Designing a nanobody against TetR

Let us begin with a glycine. It sits in a helix of our target, the transcriptional regulatory protein TetR from Actinomycetes, and having no side chain, it leaves room at the surface. The site around it mixes valines, leucines and methionines with charges of both signs.

Here is the target sequence: MAVGGPGTDSSIPYAPPSPRPLRADARRNRDQILAAALETFAREGHSVSLDEIARRAGVGPGTVHRHFPTKEALFEAVVITRIQRLTEKARSLTAMPDPAAALFDFLFDVLDEGAVKKDLVDALIGAGVDVGEVTGAATRGLDEVLGVLLSRAQEAGIRQDVTVTELMAVMASTLIATRRSGHDPGLSRRVLRIFCDGLRAG

And here is our starting binder, a nanobody: QVQLQESGGGLVQAGGSLRLSCAASGSIYRIYAMGWYRQAPGKQREFVAISLAGLTDYAGSVKGRFTISRDNAKNTVYLQMNSLEPEDTAVYYCNVDNFWFEYWGQGTQVTVSA

Computed backbone of the complex, before any changes:
Amino acid sequence: MAVGGPGTDSSIPYAPPSPRPLRADARRNRDQILAAALETFAREGHSVSLDEIARRAGVGPGTVHRHFPTKEALFEAVVITRIQRLTEKARSLTAMPDPAAALFDFLFDVLDEGAVKKDLVDALIGAGVDVGEVTGAATRGLDEVLGVLLSRAQEAGIRQDVTVTELMAVMASTLIATRRSGHDPGLSRRVLRIFCDGLRAG
Amino acid sequence: QVQLQESGGGLVQAGGSLRLSCAASGSIYRIYAMGWYRQAPGKQREFVAISLAGLTDYAGSVKGRFTISRDNAKNTVYLQMNSLEPEDTAVYYCNVDNFWFEYWGQGTQVTVSA
């Protein structure tokens, strides 16, 4: 509790709908739960229970269920957060002194992200969630930052005849090929590295 | 959600031709790939053709006989199937991929009689 007040507030039972002085604690608990879920799903997939996520987050099981009444609500928040973190990383890369390296680092991050979250997205689609609708704003933000990274790289010598659309088409191609060939993430990374070398050579 | 409407299937004699189409509608932000798969009775679904960023690829069994094309303004993909053989008999499914997720159509039956 960041806010102190005189009187009898300590005698009121703690319940999820507590109004003002618990907002910072509620946000901290939500962030702890989300961080634990992000780590767990990246390592172990989405089969881990909400109660186990609560344990890993260091919060009570009732707290998890108050913030995420269903696993689908948690999955949705995880997917959105992963896209937002990728976009935040891309924004920080726009300030780096080597624009070509910044672009290439980001393309590998995008490829890795596309490969990792498929199980969560498939679960959301299976539950009837319109994933395109719920992720659309985050995806547009990502596309905008990629445009900035590409433009900066081109000012620094990367070939001028490549568009954001073509970059994403290459990313989609490598990911689709991985899905069709079963399981060879090394192939996807090698294909992308060859493409990035081509962007330098002009 | 993206909704896929397939059409153009039917019964045809060996050596004949059909043209399949699949129109994508709904909450379409971006579509990178559109393609076709097929499933014969008792067999696994198999790749037929894909259109991605103006590039095309085909299963070896249909190369030279099938042609995929795409109208991006209509979000529609076509499969021109020539020199059809009884082995091409299957349910043909449209597939759409926007990098983050993929959608499948309901399928359209193609039957090639001897």

The structures are computed rather than measured, so take every effect on binding as a prediction too. Residues are numbered sequentially along each chain, without an antibody scheme. Mutations are always in the binder, mostly in its three binding loops, CDR1 to CDR3. We compare each variant with the parent sequence, meaning the best design so far.

1. We compute Ser27→Tyr with Tyr29→Arg against the parent sequence, and the result is negative for binding. In CDR1, Ser27 hydrogen-bonds to the target's Asp130, while Tyr29 lies against target Thr139 and Arg140 and hydrogen-bonds to Asp143. The variant has no reliable modelled position. An arginine might be repelled by Arg140, or a tyrosine might be too bulky to replace the serine, but we cannot separate the two. We keep neither.

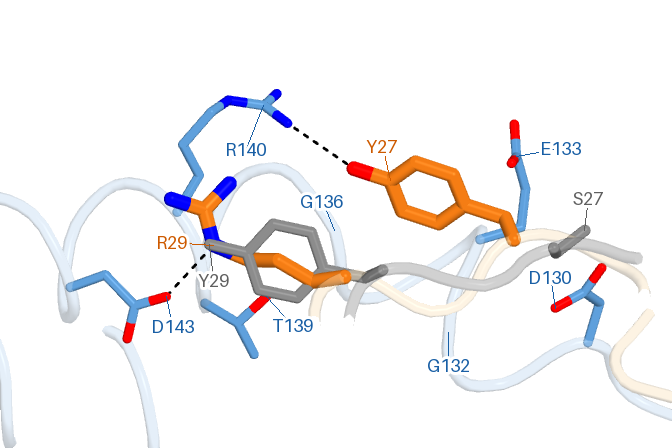
Tyr29→Arg and Ser27→Tyr, with old side chains in gray, new ones in orange, and target residues including Asp130, Arg140 and Asp143 in blue. Only one of the repeated predictions is pictured each time, with dashes for its possible hydrogen bonds; some don't hold up in repeat predictions, and the text doesn't count them.

2. Following Phe99→Ile, this binder is predicted to hold the target less tightly. Phe99, in CDR3, nestles against our glycine, the target's Gly114, along with Val110, Met168, Met171, Ala172 and Leu175. Isoleucine is also hydrophobic, yet gives no convincing complex. I infer that this pocket needs the size and flat shape of a phenyl ring, and Phe99 stays.

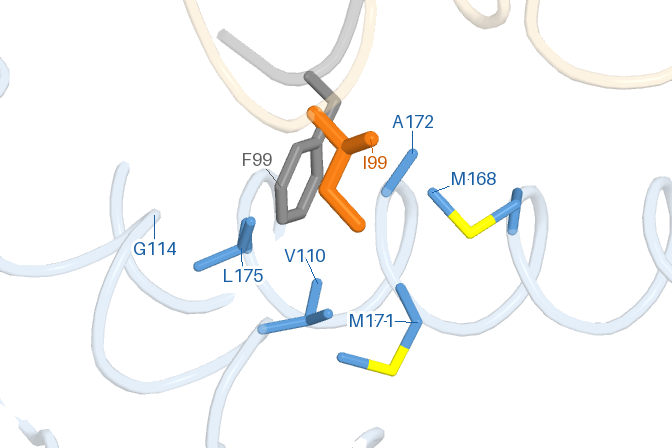
Phe99→Ile among the target's Val110, Gly114, Met168, Met171, Ala172 and Leu175.

3. For Tyr29→His with Phe99→Ser, the predicted call is far worse. Serine offers a small polar group to the greasy pocket that Phe99 fills, and histidine may fall short of Tyr29's hydrogen bond to target Asp143. Without a trustworthy structure, both ideas remain conjecture. The parent sequence stands.

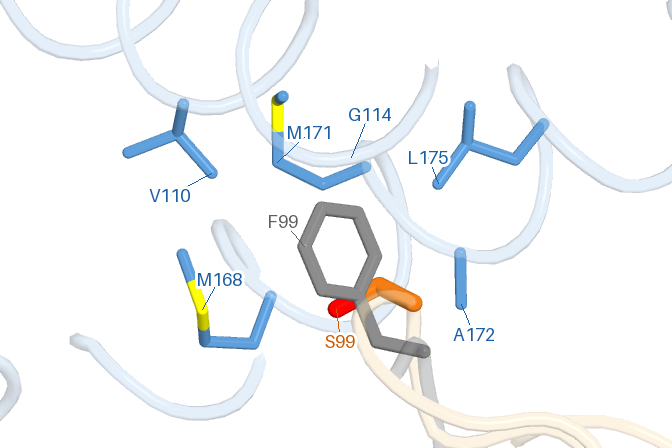
Phe99→Ser with target residues including Val110, Met168 and Leu175.

4. My guess from the modelling is that Leu52→Val, Asp97→Gly and Phe101→Met together weaken binding. Leu52, in CDR2, touches target Ser173. In CDR3, Asp97 rests on target Ile176 and forms a salt bridge with Arg179, while Phe101 covers target Val121, Val131 and Gly132. The new contacts are uncertain, but glycine cannot make that bridge, and methionine trades a rigid ring for a flexible chain. We drop the set without blaming any one member.

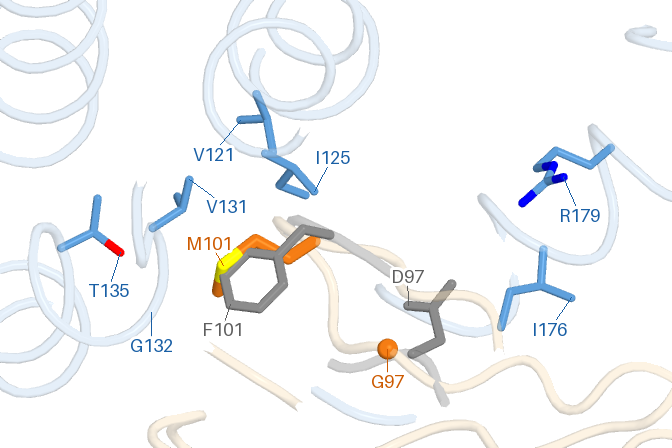
Phe101→Met and Asp97→Gly with the target's Val121, Val131, Ile176 and Arg179.

5. Judged against the parent sequence, Arg30→Trp, Ala53→Trp and Phe99→Leu confer greatly diminished predicted binding. Arg30, in CDR1, gives up the charge that pairs with target Asp143. Ala53, in CDR2, only grazes target Ala169, and may lack room for tryptophan. Position 99 again loses its ring. No dependable arrangement emerges to tell us which matters most, and we discard all three.

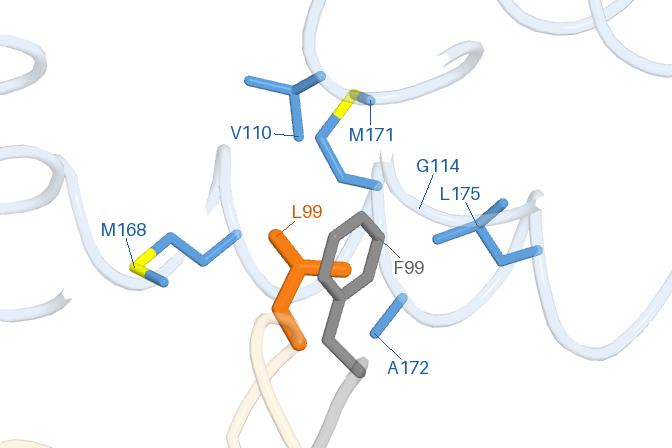
Phe99→Leu beside the target's Gly114, Met168, Met171 and Ala172.

6. Computed against the parent sequence, Leu52→Val with Asp57→Glu is positive for binding. Both are in CDR2. Where leucine presses on target Ser173, the smaller valine just brushes Ser173 and Ala169. Glutamate preserves aspartate's salt bridge to target Arg180, with one more carbon of reach. Perhaps the loop sits more comfortably, though the contacts do not establish why. We carry both forward.

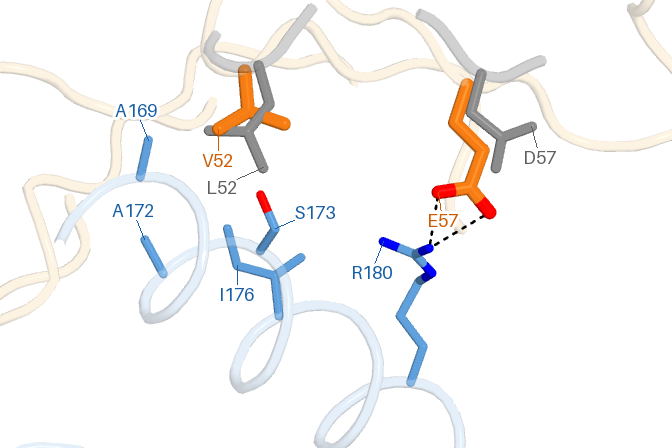
Leu52→Val and Asp57→Glu with the target's Ala169, Ser173 and Arg180.

7. Following Tyr29→Trp, we expect much weaker binding. Tyrosine lies along target Thr139, Arg140 and Asp143 and hydrogen-bonds to that aspartate, whereas tryptophan scarcely reaches Thr139. The binder's Gln1 also loses its backbone hydrogen bond to target Asp130. Binder Trp100 gains contacts with target Val110 and Lys117, apparently too little compensation. In this sequence the larger ring seems to sit poorly, so we retain tyrosine.

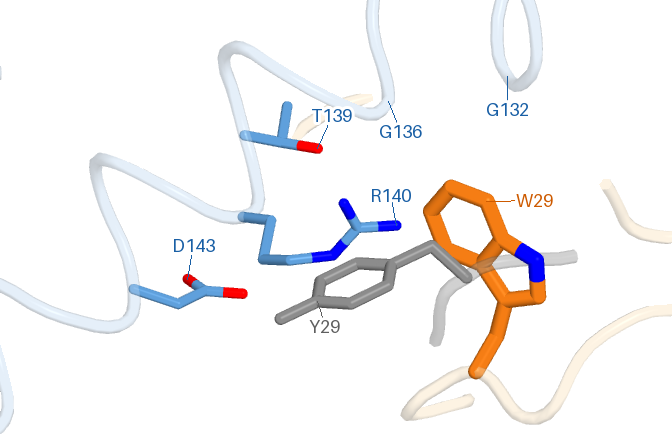
Tyr29→Trp beside the target's Thr139, Arg140 and Asp143.

8. For Val52→Leu, Glu57→Asp and Trp100→Phe, the computed call is far worse. Two mutations undo our CDR2 gain. The third shrinks a CDR3 ring that, in the parent sequence, reaches target Ile83, Leu86, Thr139 and Leu142. The size of the drop suggests that phenylalanine covers this surface less well, but the variant cannot be placed with confidence. Nothing is kept.

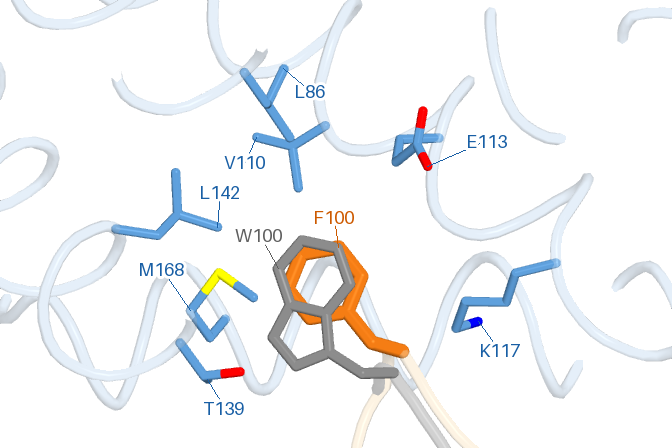
Trp100→Phe with target residues including Leu86, Thr139 and Leu142.

9. My prediction is that Arg30→Tyr, Tyr32→His and Phe101→Leu weaken binding sharply. Tyrosine cannot replace Arg30's salt bridge to target Asp143. Tyr32, also in CDR1, lies on target Thr165, Met168 and Ala169, and Phe101 on target Val121, Val131 and Thr135. Smaller side chains plausibly leave both patches less covered, although we have no reliable structure to check. We pass on this variant.

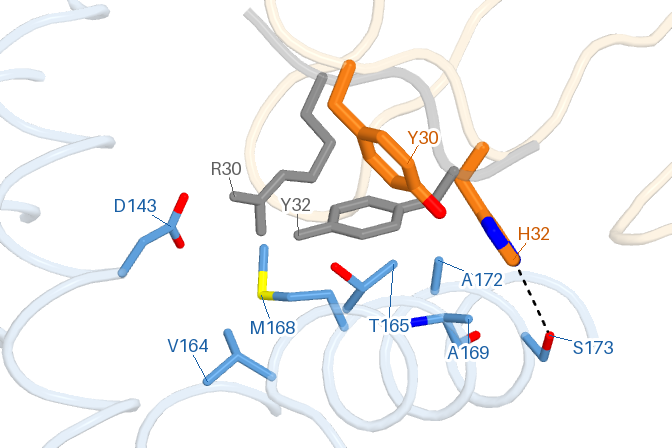
Tyr32→His and Arg30→Tyr with the target's Asp143, Thr165, Met168 and Ala169.

10. Judged against the parent sequence, Tyr32→Met, Glu57→Gly and Asp97→Gly confer far poorer modelled binding. The glycines remove the acids that pair with the target's neighboring Arg180 and Arg179, and may loosen their loops. Methionine takes away the ring lying against target Met168. The new geometry is unresolved, so any of these could contribute, and none goes forward.

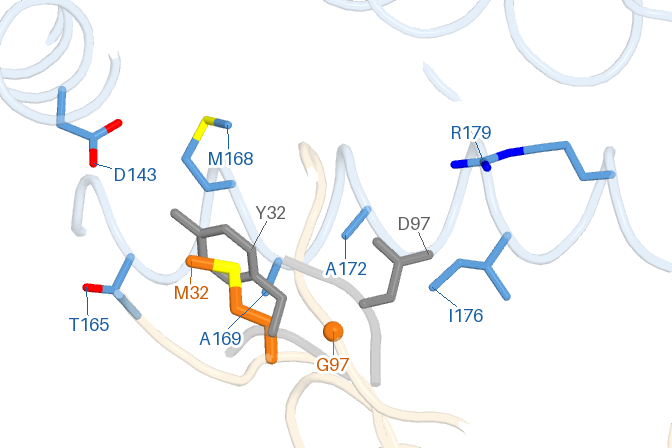
Tyr32→Met and Asp97→Gly with the target's Met168, Ala169, Ile176 and Arg179.

11. We compute Ile50→Leu against the parent sequence, and it comes out positive for binding. This CDR2 position leans on target Ile176 both before and after, so the contacts alone do not explain the gain. Leucine has the same volume but branches farther from the backbone, which may let the two hydrophobic side chains fit more snugly. Leu50 joins the parent sequence.

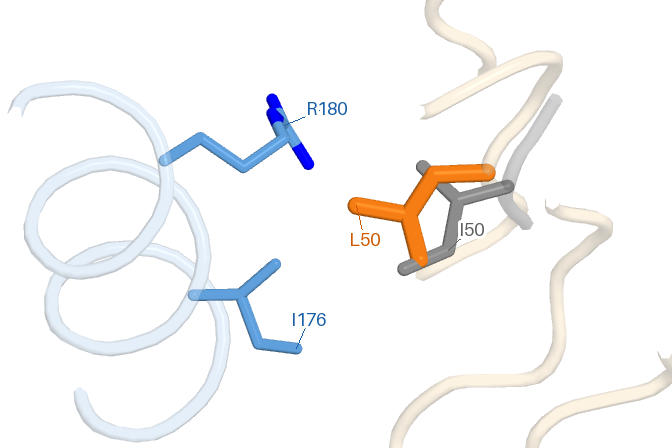
Ile50→Leu beside the target's Ile176 and Arg180.

12. Following Glu102→Asp, the nanobody is expected to bind about as tightly as the parent sequence. This CDR3 glutamate only skims target Asp122 and Ile125. Aspartate puts its negative charge near that of Asp122, and binder Tyr103 loses contact with target Val131. Both sound unfavorable, yet neither registers in the outcome. With no gain, we keep glutamate.

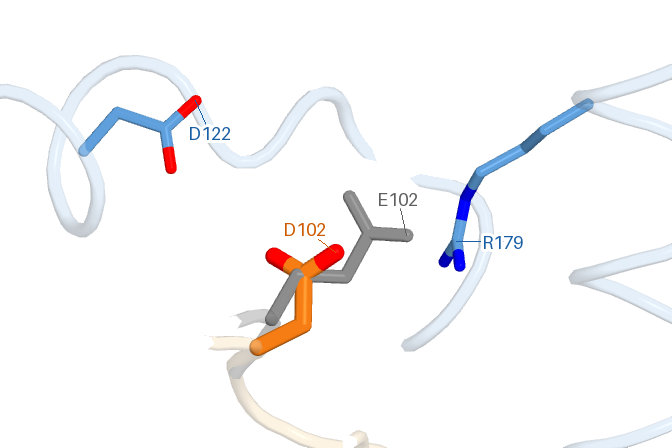
Glu102→Asp with the target's Asp122 and Arg179.

13. For Ser27→Asn, Ala33→Lys and Glu102→Tyr, the predicted call is much worse. In the parent sequence, Ser27 touches target Glu133, Ala33 of CDR1 lightly meets target Ile176, and Glu102 skims target Asp122 and Ile125. Every replacement is larger, and lysine would bring a charge toward a hydrophobic spot. Crowding is plausible, but there is no credible complex to confirm it. We set these aside.

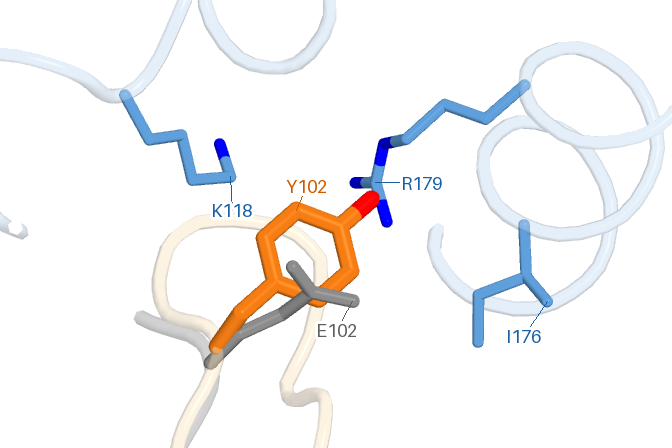
Glu102→Tyr, overlaid on the parent sequence's pose, with the target's Lys118, Ile176 and Arg179.

14. My guess from the computation is that Asp97→Gly, Phe99→Gly and Tyr103→Ala weaken binding severely. Together they strip CDR3 of its salt bridge to target Arg179, its ring in the pocket at target Gly114, and the ring covering target Ile125 and Val131. The variant finds no clear placement, as we might expect of a barer, more flexible loop. The parent sequence is unchanged.

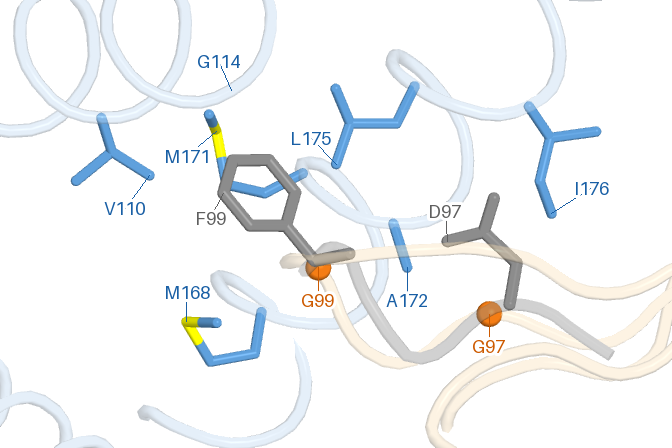
Phe99→Gly and Asp97→Gly with the target's Val110, Gly114, Met171 and Ile176.

15. Judged against the parent sequence, Tyr29→Trp, Glu102→Asp and Tyr103→Arg confer improved predicted binding. Trp29 now stays against target Arg140 and Asp143, and hydrogen-bonds to Thr139 where tyrosine bonds to Asp143. Asp102 gains a salt bridge to target Lys118, despite sitting near Asp122. Arg103 keeps tyrosine's contact with target Ile125 but not Val131.

Elsewhere, binder Ser27 picks up target Asp130 and Gly132, binder Trp100 trades target Leu86 for Lys117, and binder Arg30 and Asp97 lose their salt bridges. Recall that Tyr29→Trp alone fares badly, before Leu50 arrives, and Glu102→Asp alone is neutral. Context evidently matters, though we cannot credit Arg103 by itself. All three go forward.

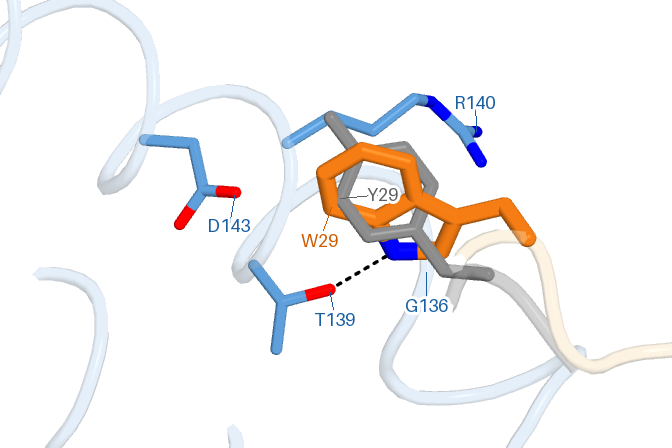
Tyr29→Trp with the target's Gly136, Thr139, Arg140 and Asp143.

16. Computed against the parent sequence, Asp97→Gln is strongly negative for binding. By now Asp97 rests on target Ile176 without bridging to Arg179, so a broken salt bridge cannot be our explanation. Glutamine is longer and neutral, and yields no reliable complex. Perhaps a short acid shapes CDR3 or suits the nearby positive charge. Asp97 stays.

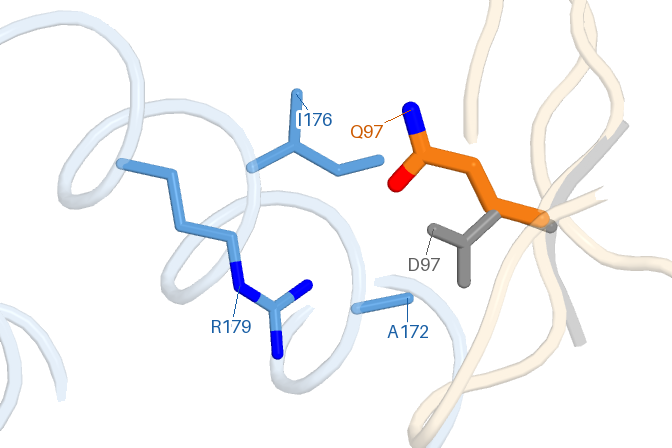
Asp97→Gln, overlaid on the parent sequence's pose, with the target's Ala172, Ile176 and Arg179.

17. Following Phe99→Trp, Trp100→Val and Phe101→Ile, this binder is predicted to bind far less tightly. Trp99 hydrogen-bonds to the target's Val110 backbone and reaches Leu86, Glu113, Lys117 and Leu142, but abandons Met171, Ala172 and Leu175. Val100 touches only target Lys117 and Thr135, and Ile101 lets go of target Val121 and Ile125. Binder Arg30 regains its salt bridge, while Trp29 loses its hydrogen bond. The new contacts apparently cannot replace the fit of the original three rings, so we decline the set.

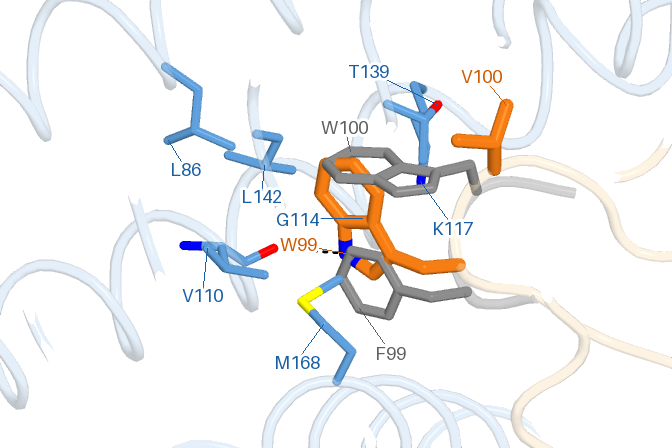
Phe99→Trp and Trp100→Val with the target's Val110, Lys117, Leu142 and Met168.

The best design is therefore variant 15, which carries Tyr29→Trp, Ile50→Leu, Leu52→Val, Asp57→Glu, Glu102→Asp and Tyr103→Arg. It is predicted to bind far better than the starting nanobody, and its interface is modelled with confidence.

Here is its sequence: QVQLQESGGGLVQAGGSLRLSCAASGSIWRIYAMGWYRQAPGKQREFVALSVAGLTEYAGSVKGRFTISRDNAKNTVYLQMNSLEPEDTAVYYCNVDNFWFDRWGQGTQVTVSA

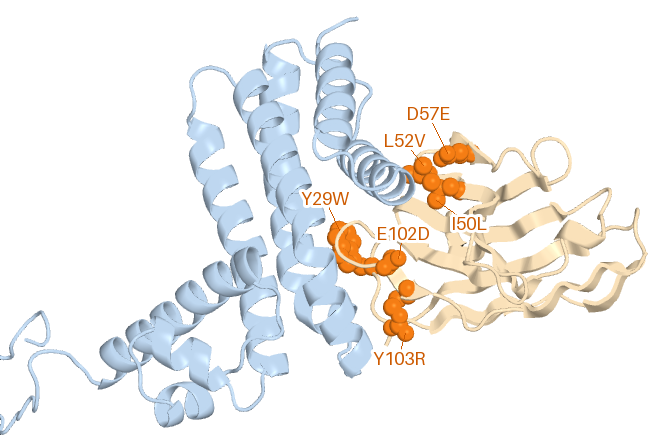
The whole final complex, with the target in pale blue, the binder in pale orange, and side chains that differ from the start as orange spheres.

So what does this target want? The predictions favor an aromatic core in CDR3: Phe99 in the pocket at target Gly114, Trp100 against target Lys117 and Leu142, and Phe101 over target Val121 and Val131. The evidence is cleanest for Phe99, since the other two change only alongside further mutations.

Around that core, they favor aspartate at binder position 97 and leucine at 50, both against target Ile176. They also favor a compact Val52 together with Glu57, which pairs with target Arg180. In CDR1, they support keeping Arg30 and Tyr32, although neither is tested alone, and a ring at 29 that can hydrogen-bond. Tryptophan is favored there only in the design that also has Leu50, Asp102 and Arg103.

They argue against shrinking or reshuffling the CDR3 rings, removing the acids that face the target's paired arginines, and assuming that a mutation behaves the same way in every sequence.